The binder covers a surface made mostly of loops, where aromatic side chains and a methionine lie among acidic residues and glycines. This surface belongs to the target, a SUKH-4 immunity protein from an Actinomycetes toxin-antitoxin system. Every structure and binding effect described here is computed, and none is measured.

Target sequence: MTPPVAGFRSSWTRLYGLAQRLASDAGDAGEVFLPIGLALENPAGPDRAWDYWATPAGAITFASTGGDGVHFSFVPRGGTWPVVMTVPMAFDTPNHVVGADLREFLALGCRTGYYALERLAYGWGRGELIAALQAAGPPGDGLEERHLLGALVIEFGLRPWPDVGERLAELA

Starting minibinder, 74 residues: MSLKDLNFEDKEIKELAEKVLEFAKKIKEKNNKPDPEEKKEFQKAVDKLFEALKDDPDAMLAFKKEVDPFFYKR

Predicted structure:
């Protein structure tokens, strides 16, 4: 079966295009979502994996939290391209499938932003994080975070995952 | 980023950070290929440090930036 390359690239292009529209007065499109932990690679540029010890083979890295090594990649998996979060400091379990596609990944963080996701890889605070990811309340804690998360929610029709723990286990 | 940029006021947290940094250096010397026991020990140290810093996200970020280069393949 041929990988659905057009699917993830189309969604990535749409995400970057949203950043470009929001950045008309703010500068670099790749940095538009940095306040919510989603610094973007340009989908029109060359595909590349980042060069951390744990970055999955064949990865196409599309985003990062910007400066702490945490990054997000499309990773080939039997004809699909799930989103994998790589946490280089989580030496025991550095890679976590955090969505079957880009839209599902964006939905995972649509209330909290994406900085907190690395806590899925640590041995503390996971239950508290999962509760926050599932919360139905307004996105973000501040005006800028709420604005940026709101833009993602509207553009992609995002809803929080109803059972984060169960879905993460299914995706693993 | 240099080790001198890593300045924690709490002595216990500073000792934890230094322990994690020392461990990261040892792991780098093995080309980032620690055995399973080393992985668990490093993870335990990171967990303890980050739990201690959970209410100080700026300090946590500063530390992560300091040690980040040890986790590159090259």
């Amino acid at each position: 079966m041929t990988p659905p390359v057009a699917g993830f690239r189309s969604s990535w292009t749409r995400l970057y295009g949203l950043a470009q529209r929001l950045a008309s007065d703010a500068g670099d499109a790749g940095e538009v979502f940095l306040p919510i932990g989603l610094a973007l690679e340009n989908p029109a540029g060359p595909d590349r994996a980042w060069d951390y010890w744990a970055t999955p083979a064949g990865a196409i890295t599309f985003a990062s939290t910007g400066g702490d090594g945490v990054h997000f990649s499309f990773v080939p998996r039997g004809g699909t391209w799930p989103v994998v979060m790589t946490v280089p400091m989580a030496f025991d379990t550095p890679n976590h499938v955090v969505g079957a596609d880009l839209r599902e990944f964006l939905a995972l963080g649509c209330r909290t932003g994406y900085y907190a996701l690395e806590r899925l890889a640590y041995g503390w605070g996971r239950g508290e994080l999962i509760a926050a990811l599932q919360a139905a309340g307004p996105p973000g804690d501040g005006l800028e975070e709420r604005h940026l998360l709101g833009a993602l929610v509207i553009e992609f029709g995002l809803r929080p995952w109803p059972d984060v723990g169960e879905r993460l286990a299914e995706l693993a | 980023m240099s080790l001198k940029d890593l300045n924690f006021e709490d002595k216990e947290i500073k000792e934890l950070a230094e322990k994690v940094l020392e461990f990261a250096k040892k792991i780098k010397e093995k080309n980032n290929k620690p055995d399973p026991e080393e992985k668990k020990e490093f993870q335990k140290a990171v967990d303890k440090l980050f739990e201690a810093l959970k209410d100080d996200p700026d300090a946590m970020l500063a530390f992560k930036k300091e040690v980040d280069p040890f986790f590159y393949k090259r």

The binder meets the target mainly through its second and third helices and its tail. Each step mutates the incumbent, the best design so far, and mutations carry forward only when a variant replaces it.

## Step 1: positions 64 and 65

Does the p.Lys64Leu, p.Lys65Arg variant show enhanced affinity over the starting design?

Prediction: No, greatly diminished. In helix 3, Lys64 forms salt bridges with target Asp68 and Glu118, while Lys65 touches target Gly67. The variant cannot be placed reliably, perhaps because leucine cannot pair with those acids.

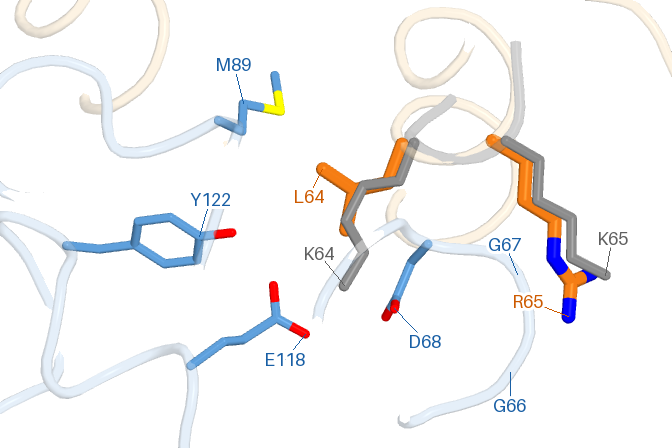
Mutations p.Lys64Leu and p.Lys65Arg, with old side chains gray, new ones orange, and target residues, including Gly67, Asp68 and Glu118, blue. Dashes in these pictures mark polar contacts in a single prediction; a bond that most other predictions lack is treated as absent in the text.

## Step 2: positions 43 and 68

How does the p.Gln43Ser, p.Asp68Glu variant compare with the incumbent in affinity?

Prediction: It falls short. In helix 2, Ser43 loses glutamine's packing against target Ala90 and Asp92, and its hydrogen bond shifts along the target backbone from Phe91 to Asp92. Glu68, in helix 3, keeps the hydrogen bond to target Tyr52 but also reaches target Asp68, where like charges may repel.

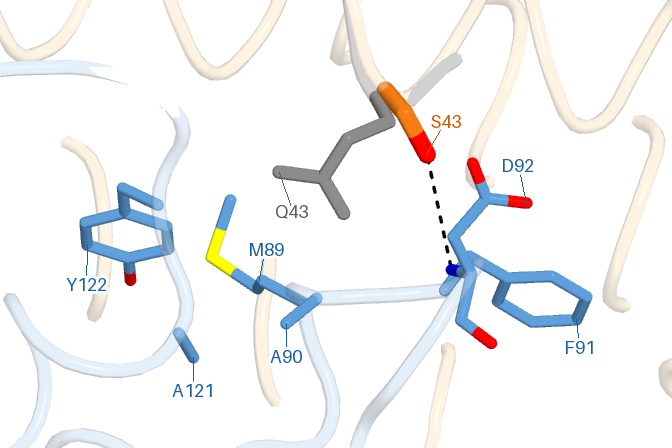
Mutation p.Gln43Ser beside target Ala90, Phe91 and Asp92.

## Step 3: positions 43 and 51

Suppose p.Gln43Asn and p.Glu51Ala are present. Does this become a poorer binder?

Prediction: No, about as good as before. Asn43 trades glutamine's contacts for a hydrogen bond to target Asp92, which also gains a possibly compensating salt bridge from binder Lys39. Ala51, in helix 2, still touches target Trp124.

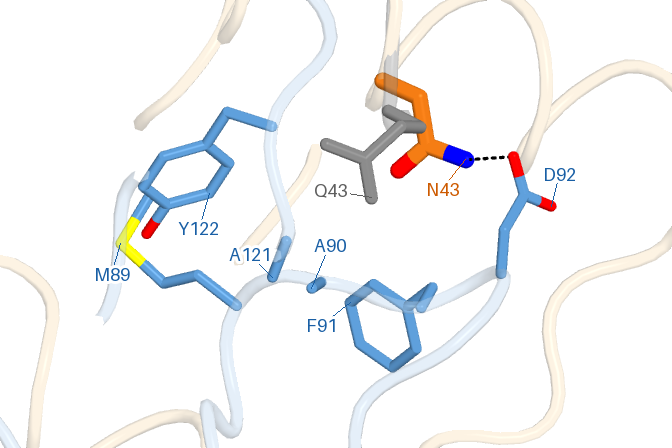
Mutation p.Gln43Asn beside target Ala90, Phe91 and Asp92.

## Step 4: positions 51 and 71

Is the p.Glu51Asn, p.Phe71Tyr variant worse at binding than the incumbent?

Prediction: Yes, far worse. Asn51 stays against target Trp124, but Tyr71, in helix 3, loses both packing and a backbone hydrogen bond with target Trp53. The added hydroxyl may fit poorly in this largely nonpolar site.

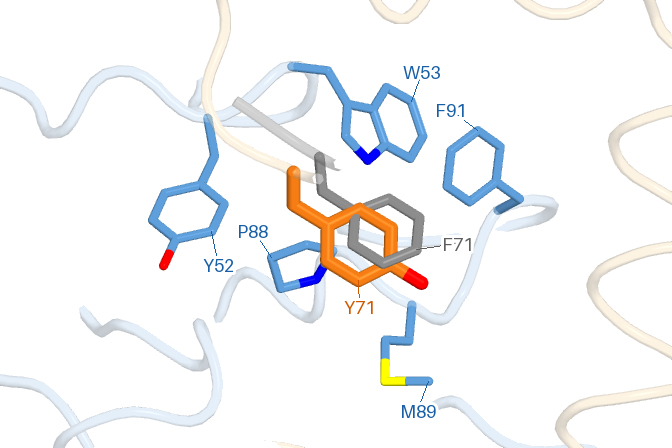
Mutation p.Phe71Tyr among target Tyr52, Trp53, Pro88, Met89 and Phe91.

## Step 5: positions 50 and 71

Are p.Phe50Tyr and p.Phe71Asp likely to make the binder stickier?

Prediction: No, likely much less sticky. The incumbent's Phe50, in helix 2, rests against target Met89, Tyr122 and Trp124. No dependable arrangement emerges for the variant. Burying a charge in place of the Phe71 ring is plausibly costly, though Tyr50 may contribute.

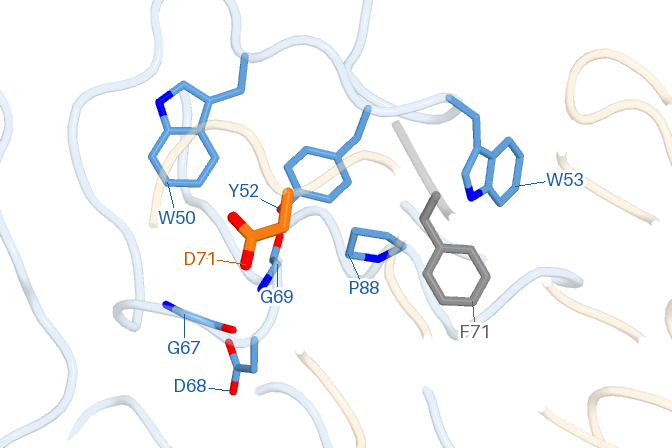
Mutation p.Phe71Asp, overlaid on the incumbent's pose, near target Tyr52, Trp53 and Pro88.

## Step 6: positions 64 and 71

Which binds more tightly, the p.Lys64Glu, p.Phe71Tyr variant or the incumbent?

Prediction: The incumbent, by far. The variant's placement is uncertain. Glu64 would put a negative charge where lysine pairs with target Asp68 and Glu118, and Tyr71 may again fit badly.

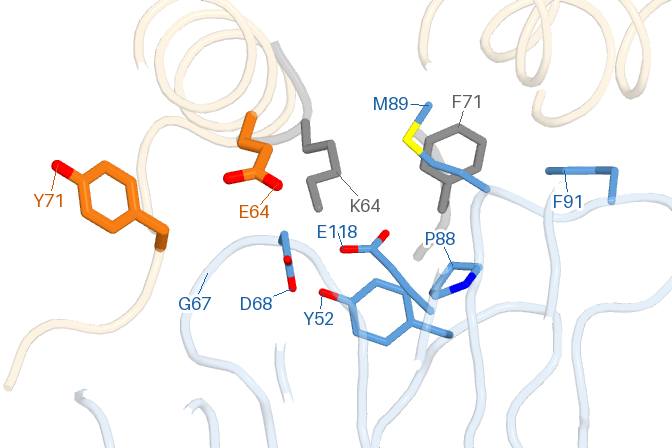
Mutations p.Lys64Glu and p.Phe71Tyr, overlaid on the incumbent's pose, near target Tyr52, Asp68, Met89 and Glu118.

## Step 7: positions 58 and 71

Does the p.Asp58Glu, p.Phe71Leu variant show enhanced affinity over the incumbent?

Prediction: Yes, greatly enhanced. Leu71 lets go of target Met89 but keeps target Tyr52, Trp53, Pro88 and Phe91, along with the backbone bond. Binder Gln43 gains a hydrogen bond to the backbone of target Ala121, and binder Asp47 settles against target Tyr122 and Gly123.

The smaller leucine may let the binder seat better. Position 58, in helix 3, makes no lasting contact before or after, although its effect is not isolated. This variant becomes the incumbent.

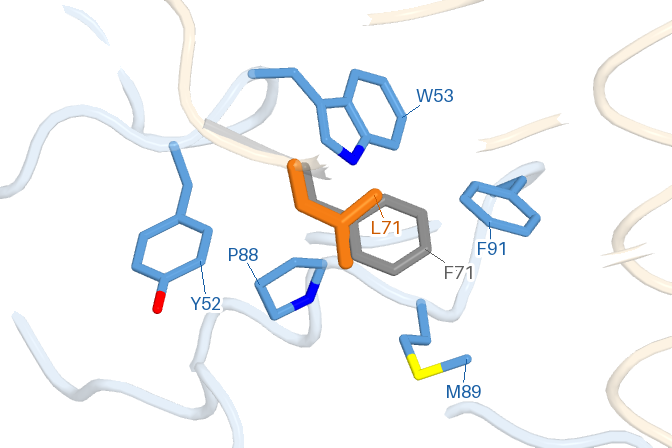
Mutation p.Phe71Leu among target Tyr52, Trp53, Pro88, Met89 and Phe91.

## Step 8: positions 27 and 39

How does the affinity of the p.Ile27Arg, p.Lys39Gly variant compare with the incumbent's?

Prediction: It outperforms the incumbent. Arg27, in helix 1, lies against target Trp53 and Phe91, as isoleucine does. Gly39, in helix 2, gives up lysine's packing on those rings and only grazes target Phe91 and Asp92, while binder Leu71 gains target Met89. Removing a side chain may relieve crowding. Both mutations carry forward.

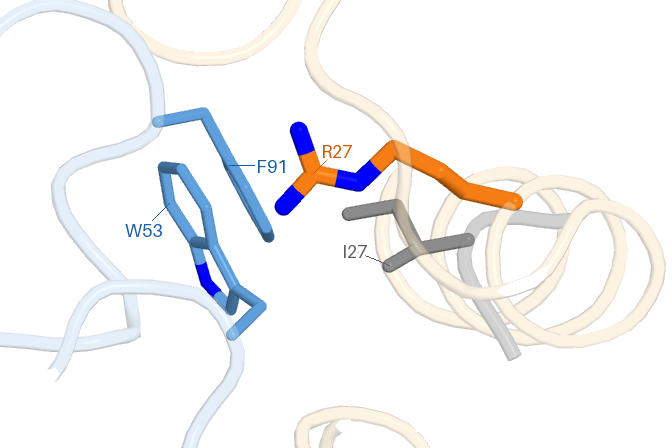
Mutation p.Ile27Arg beside target Trp53 and Phe91.

## Step 9: positions 27 and 63

Suppose p.Arg27Met and p.Phe63Pro are present. Is the result a poorer binder?

Prediction: Yes, a much poorer one. In the incumbent, Arg27 meets target Trp53 and Phe91, and Phe63 meets target Met89. The variant yields no trustworthy complex. Proline lacks a backbone amide hydrogen and probably disrupts helix 3.

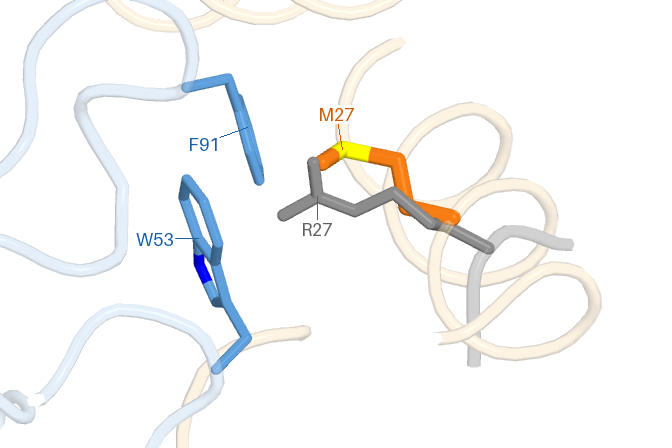
Mutation p.Arg27Met, overlaid on the incumbent's pose, near target Trp53 and Phe91.

## Step 10: positions 39 and 71

Is the p.Gly39Trp, p.Leu71Ile variant worse at binding than the incumbent?

Prediction: Yes, far worse. Trp39 adds packing against target Trp53 and Phe91, but Ile71 loses target Met89 and Phe91, and binder Gln43 loses its bond to target Ala121. Either tryptophan's bulk or isoleucine's branching near the backbone could spoil the fit.

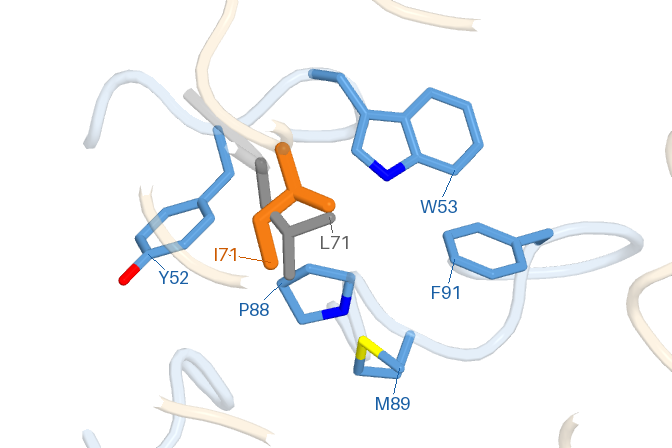
Mutation p.Leu71Ile among target Tyr52, Trp53, Pro88, Met89 and Phe91.

## Step 11: positions 23 and 68

Are p.Phe23Tyr and p.Asp68Ile likely to make the binder stickier?

Prediction: No, likely little changed. Tyr23, in helix 1, preserves the contact with target Phe91. Ile68 cannot hydrogen-bond to target Tyr52 but touches it and target Asp68, suggesting that the bond is dispensable.

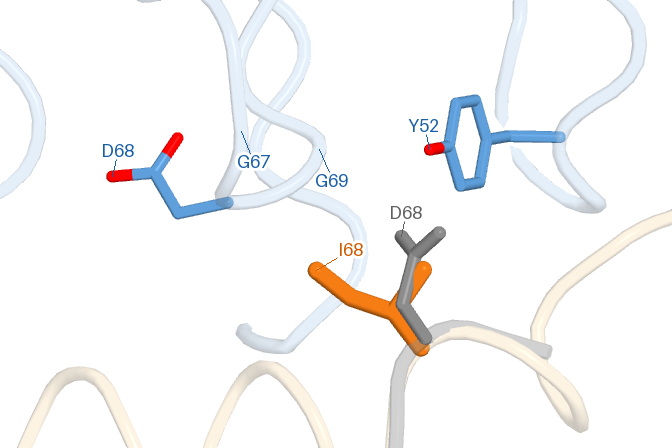
Mutation p.Asp68Ile beside target Tyr52 and Asp68.

## Step 12: positions 23 and 43

Which binds more tightly, the p.Phe23Tyr, p.Gln43Ser variant or the incumbent?

Prediction: Neither; they look equivalent. Here Tyr23 has no lasting contact with target Phe91. Ser43 loses target Ala90 and Ala121 but keeps hydrogen bonds to the target backbone at Phe91 and Asp92, which may suffice.

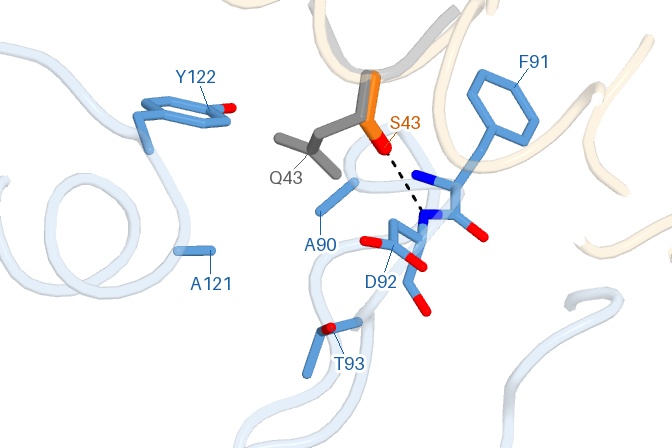
Mutation p.Gln43Ser near target Phe91, Asp92 and Ala121.

## Step 13: positions 59 and 68

Does the p.Ala59Leu, p.Asp68Ile variant show enhanced affinity over the incumbent?

Prediction: No, comparable. Neither residue at position 59, in helix 3, engages the target steadily. Ile68 again exchanges a hydrogen bond for packing, and binder Arg74 gains a salt bridge to target Asp51.

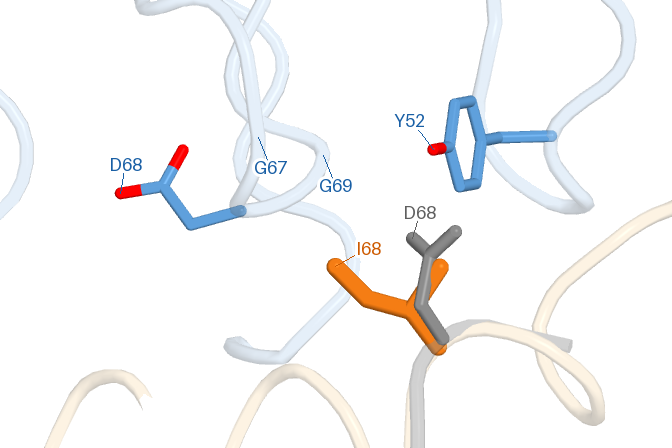
Mutation p.Asp68Ile near target Tyr52, Asp68 and Gly69.

## Step 14: positions 42 and 68

How does the p.Phe42Ala, p.Asp68Ile variant compare in affinity?

Prediction: It matches the incumbent closely. Ala42, in helix 2, still touches target Phe91, so a ring seems unnecessary here. Ile68 leaves target Tyr52 and contacts only target Asp68.

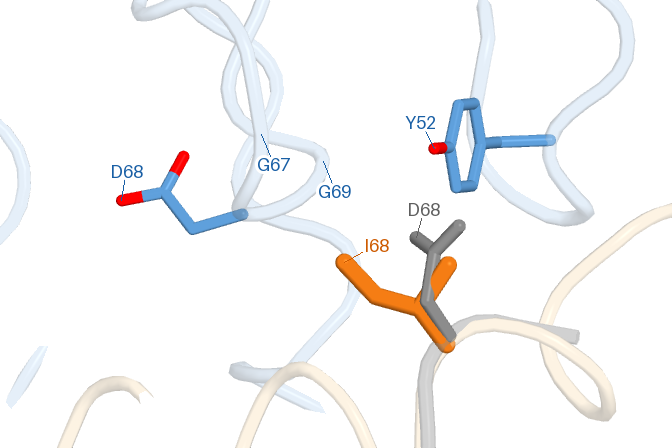
Mutation p.Asp68Ile with target Tyr52, Gly67 and Asp68.

## Step 15: positions 63 and 68

Suppose p.Phe63Tyr and p.Asp68Met are present. Does this become a poorer binder?

Prediction: Yes, a much poorer one. The binder sits differently. Tyr63 trades packing on target Met89 for a hydrogen bond to its backbone and contact with target Phe91, while Met68 moves from target Tyr52 to Tyr122. These new contacts apparently do not make up for the original arrangement.

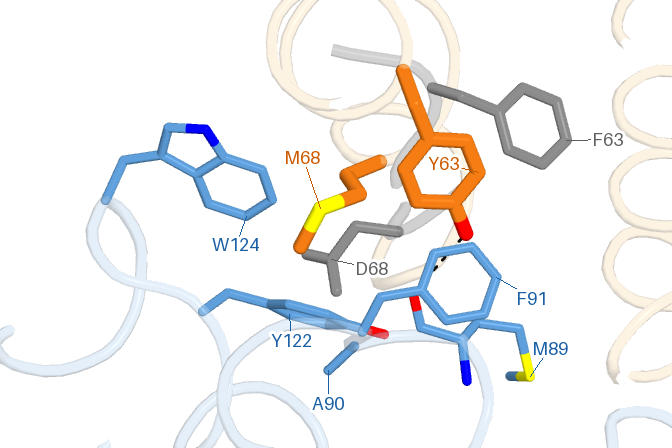
Mutations p.Phe63Tyr and p.Asp68Met, with the incumbent overlaid on the new pose, near target Met89, Phe91 and Tyr122.

## Step 16: positions 27 and 72

Is the p.Arg27Lys, p.Tyr72Lys variant worse at binding than the incumbent?

Prediction: No, roughly equivalent. Lys27 loses arginine's contacts with target Trp53 and Phe91. In the tail, Lys72 still touches target Tyr52 but loses the hydrogen bond to it and the contact with target Asp51. A new backbone bond between binder Gly39 and target Asp92 may help compensate.

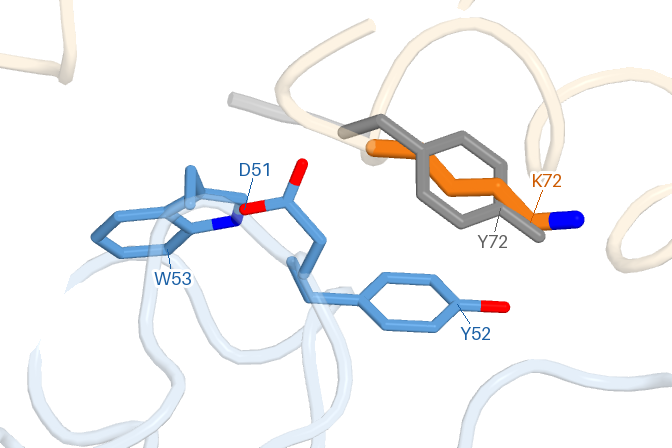
Mutation p.Tyr72Lys beside target Asp51, Tyr52 and Trp53.

## Step 17: positions 65 and 68

Are p.Lys65Tyr and p.Asp68Leu likely to make the binder stickier?

Prediction: No, likely about the same. Tyr65, like lysine, only brushes target Gly67. Leu68 loses the hydrogen bond but lies against target Tyr52, Asp68 and Gly69, apparently an even trade.

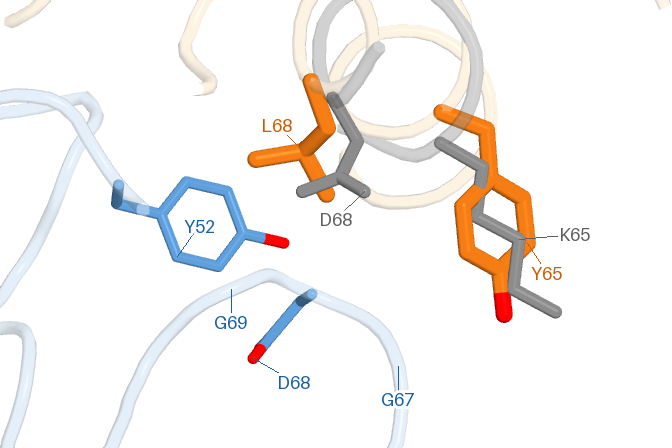
Mutations p.Lys65Tyr and p.Asp68Leu near target Tyr52, Gly67, Asp68 and Gly69.

## What the target wants

The best design comes from step 8 and carries p.Ile27Arg, p.Lys39Gly, p.Asp58Glu and p.Phe71Leu. It is predicted to bind far better than the start.

Final sequence: MSLKDLNFEDKEIKELAEKVLEFAKKRKEKNNKPDPEEGKEFQKAVDKLFEALKDDPEAMLAFKKEVDPFLYKR

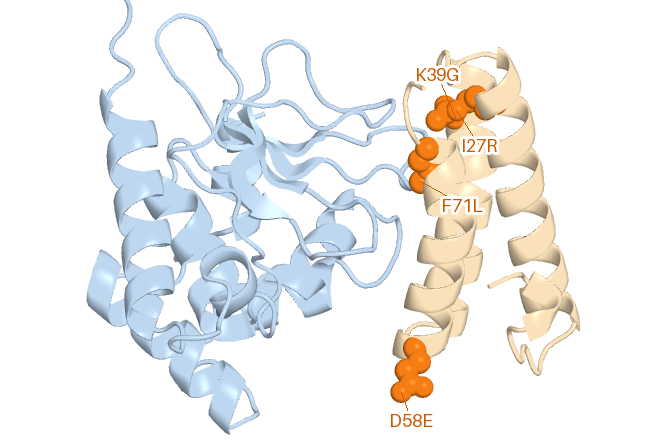
The final complex, with the target pale blue, the binder pale orange and side chains that differ from the start as orange spheres.

Because the mutations come in pairs, preferences at single positions are inferences. The predictions favor leucine at binder position 71, nestled among target Tyr52, Trp53, Pro88, Met89 and Phe91, and lysine at 64, facing target Asp68 and Glu118. They also favor glycine at 39 together with arginine at 27, and a polar side chain at 43 that can hydrogen-bond around target Phe91 and Asp92. Binder Val46, Phe50, Phe63 and Val67 supply nonpolar cover around target Met89 and Tyr122, while binder Lys73 pairs its backbone with target Asp51.

Binder positions 23, 42, 59 and 72 tolerate the changes tried, and 68 accepts isoleucine or leucine. The predictions disfavor variants that remove Lys64, put tyrosine, aspartate or isoleucine at 71, put proline or tyrosine at 63, or fill position 39 with tryptophan.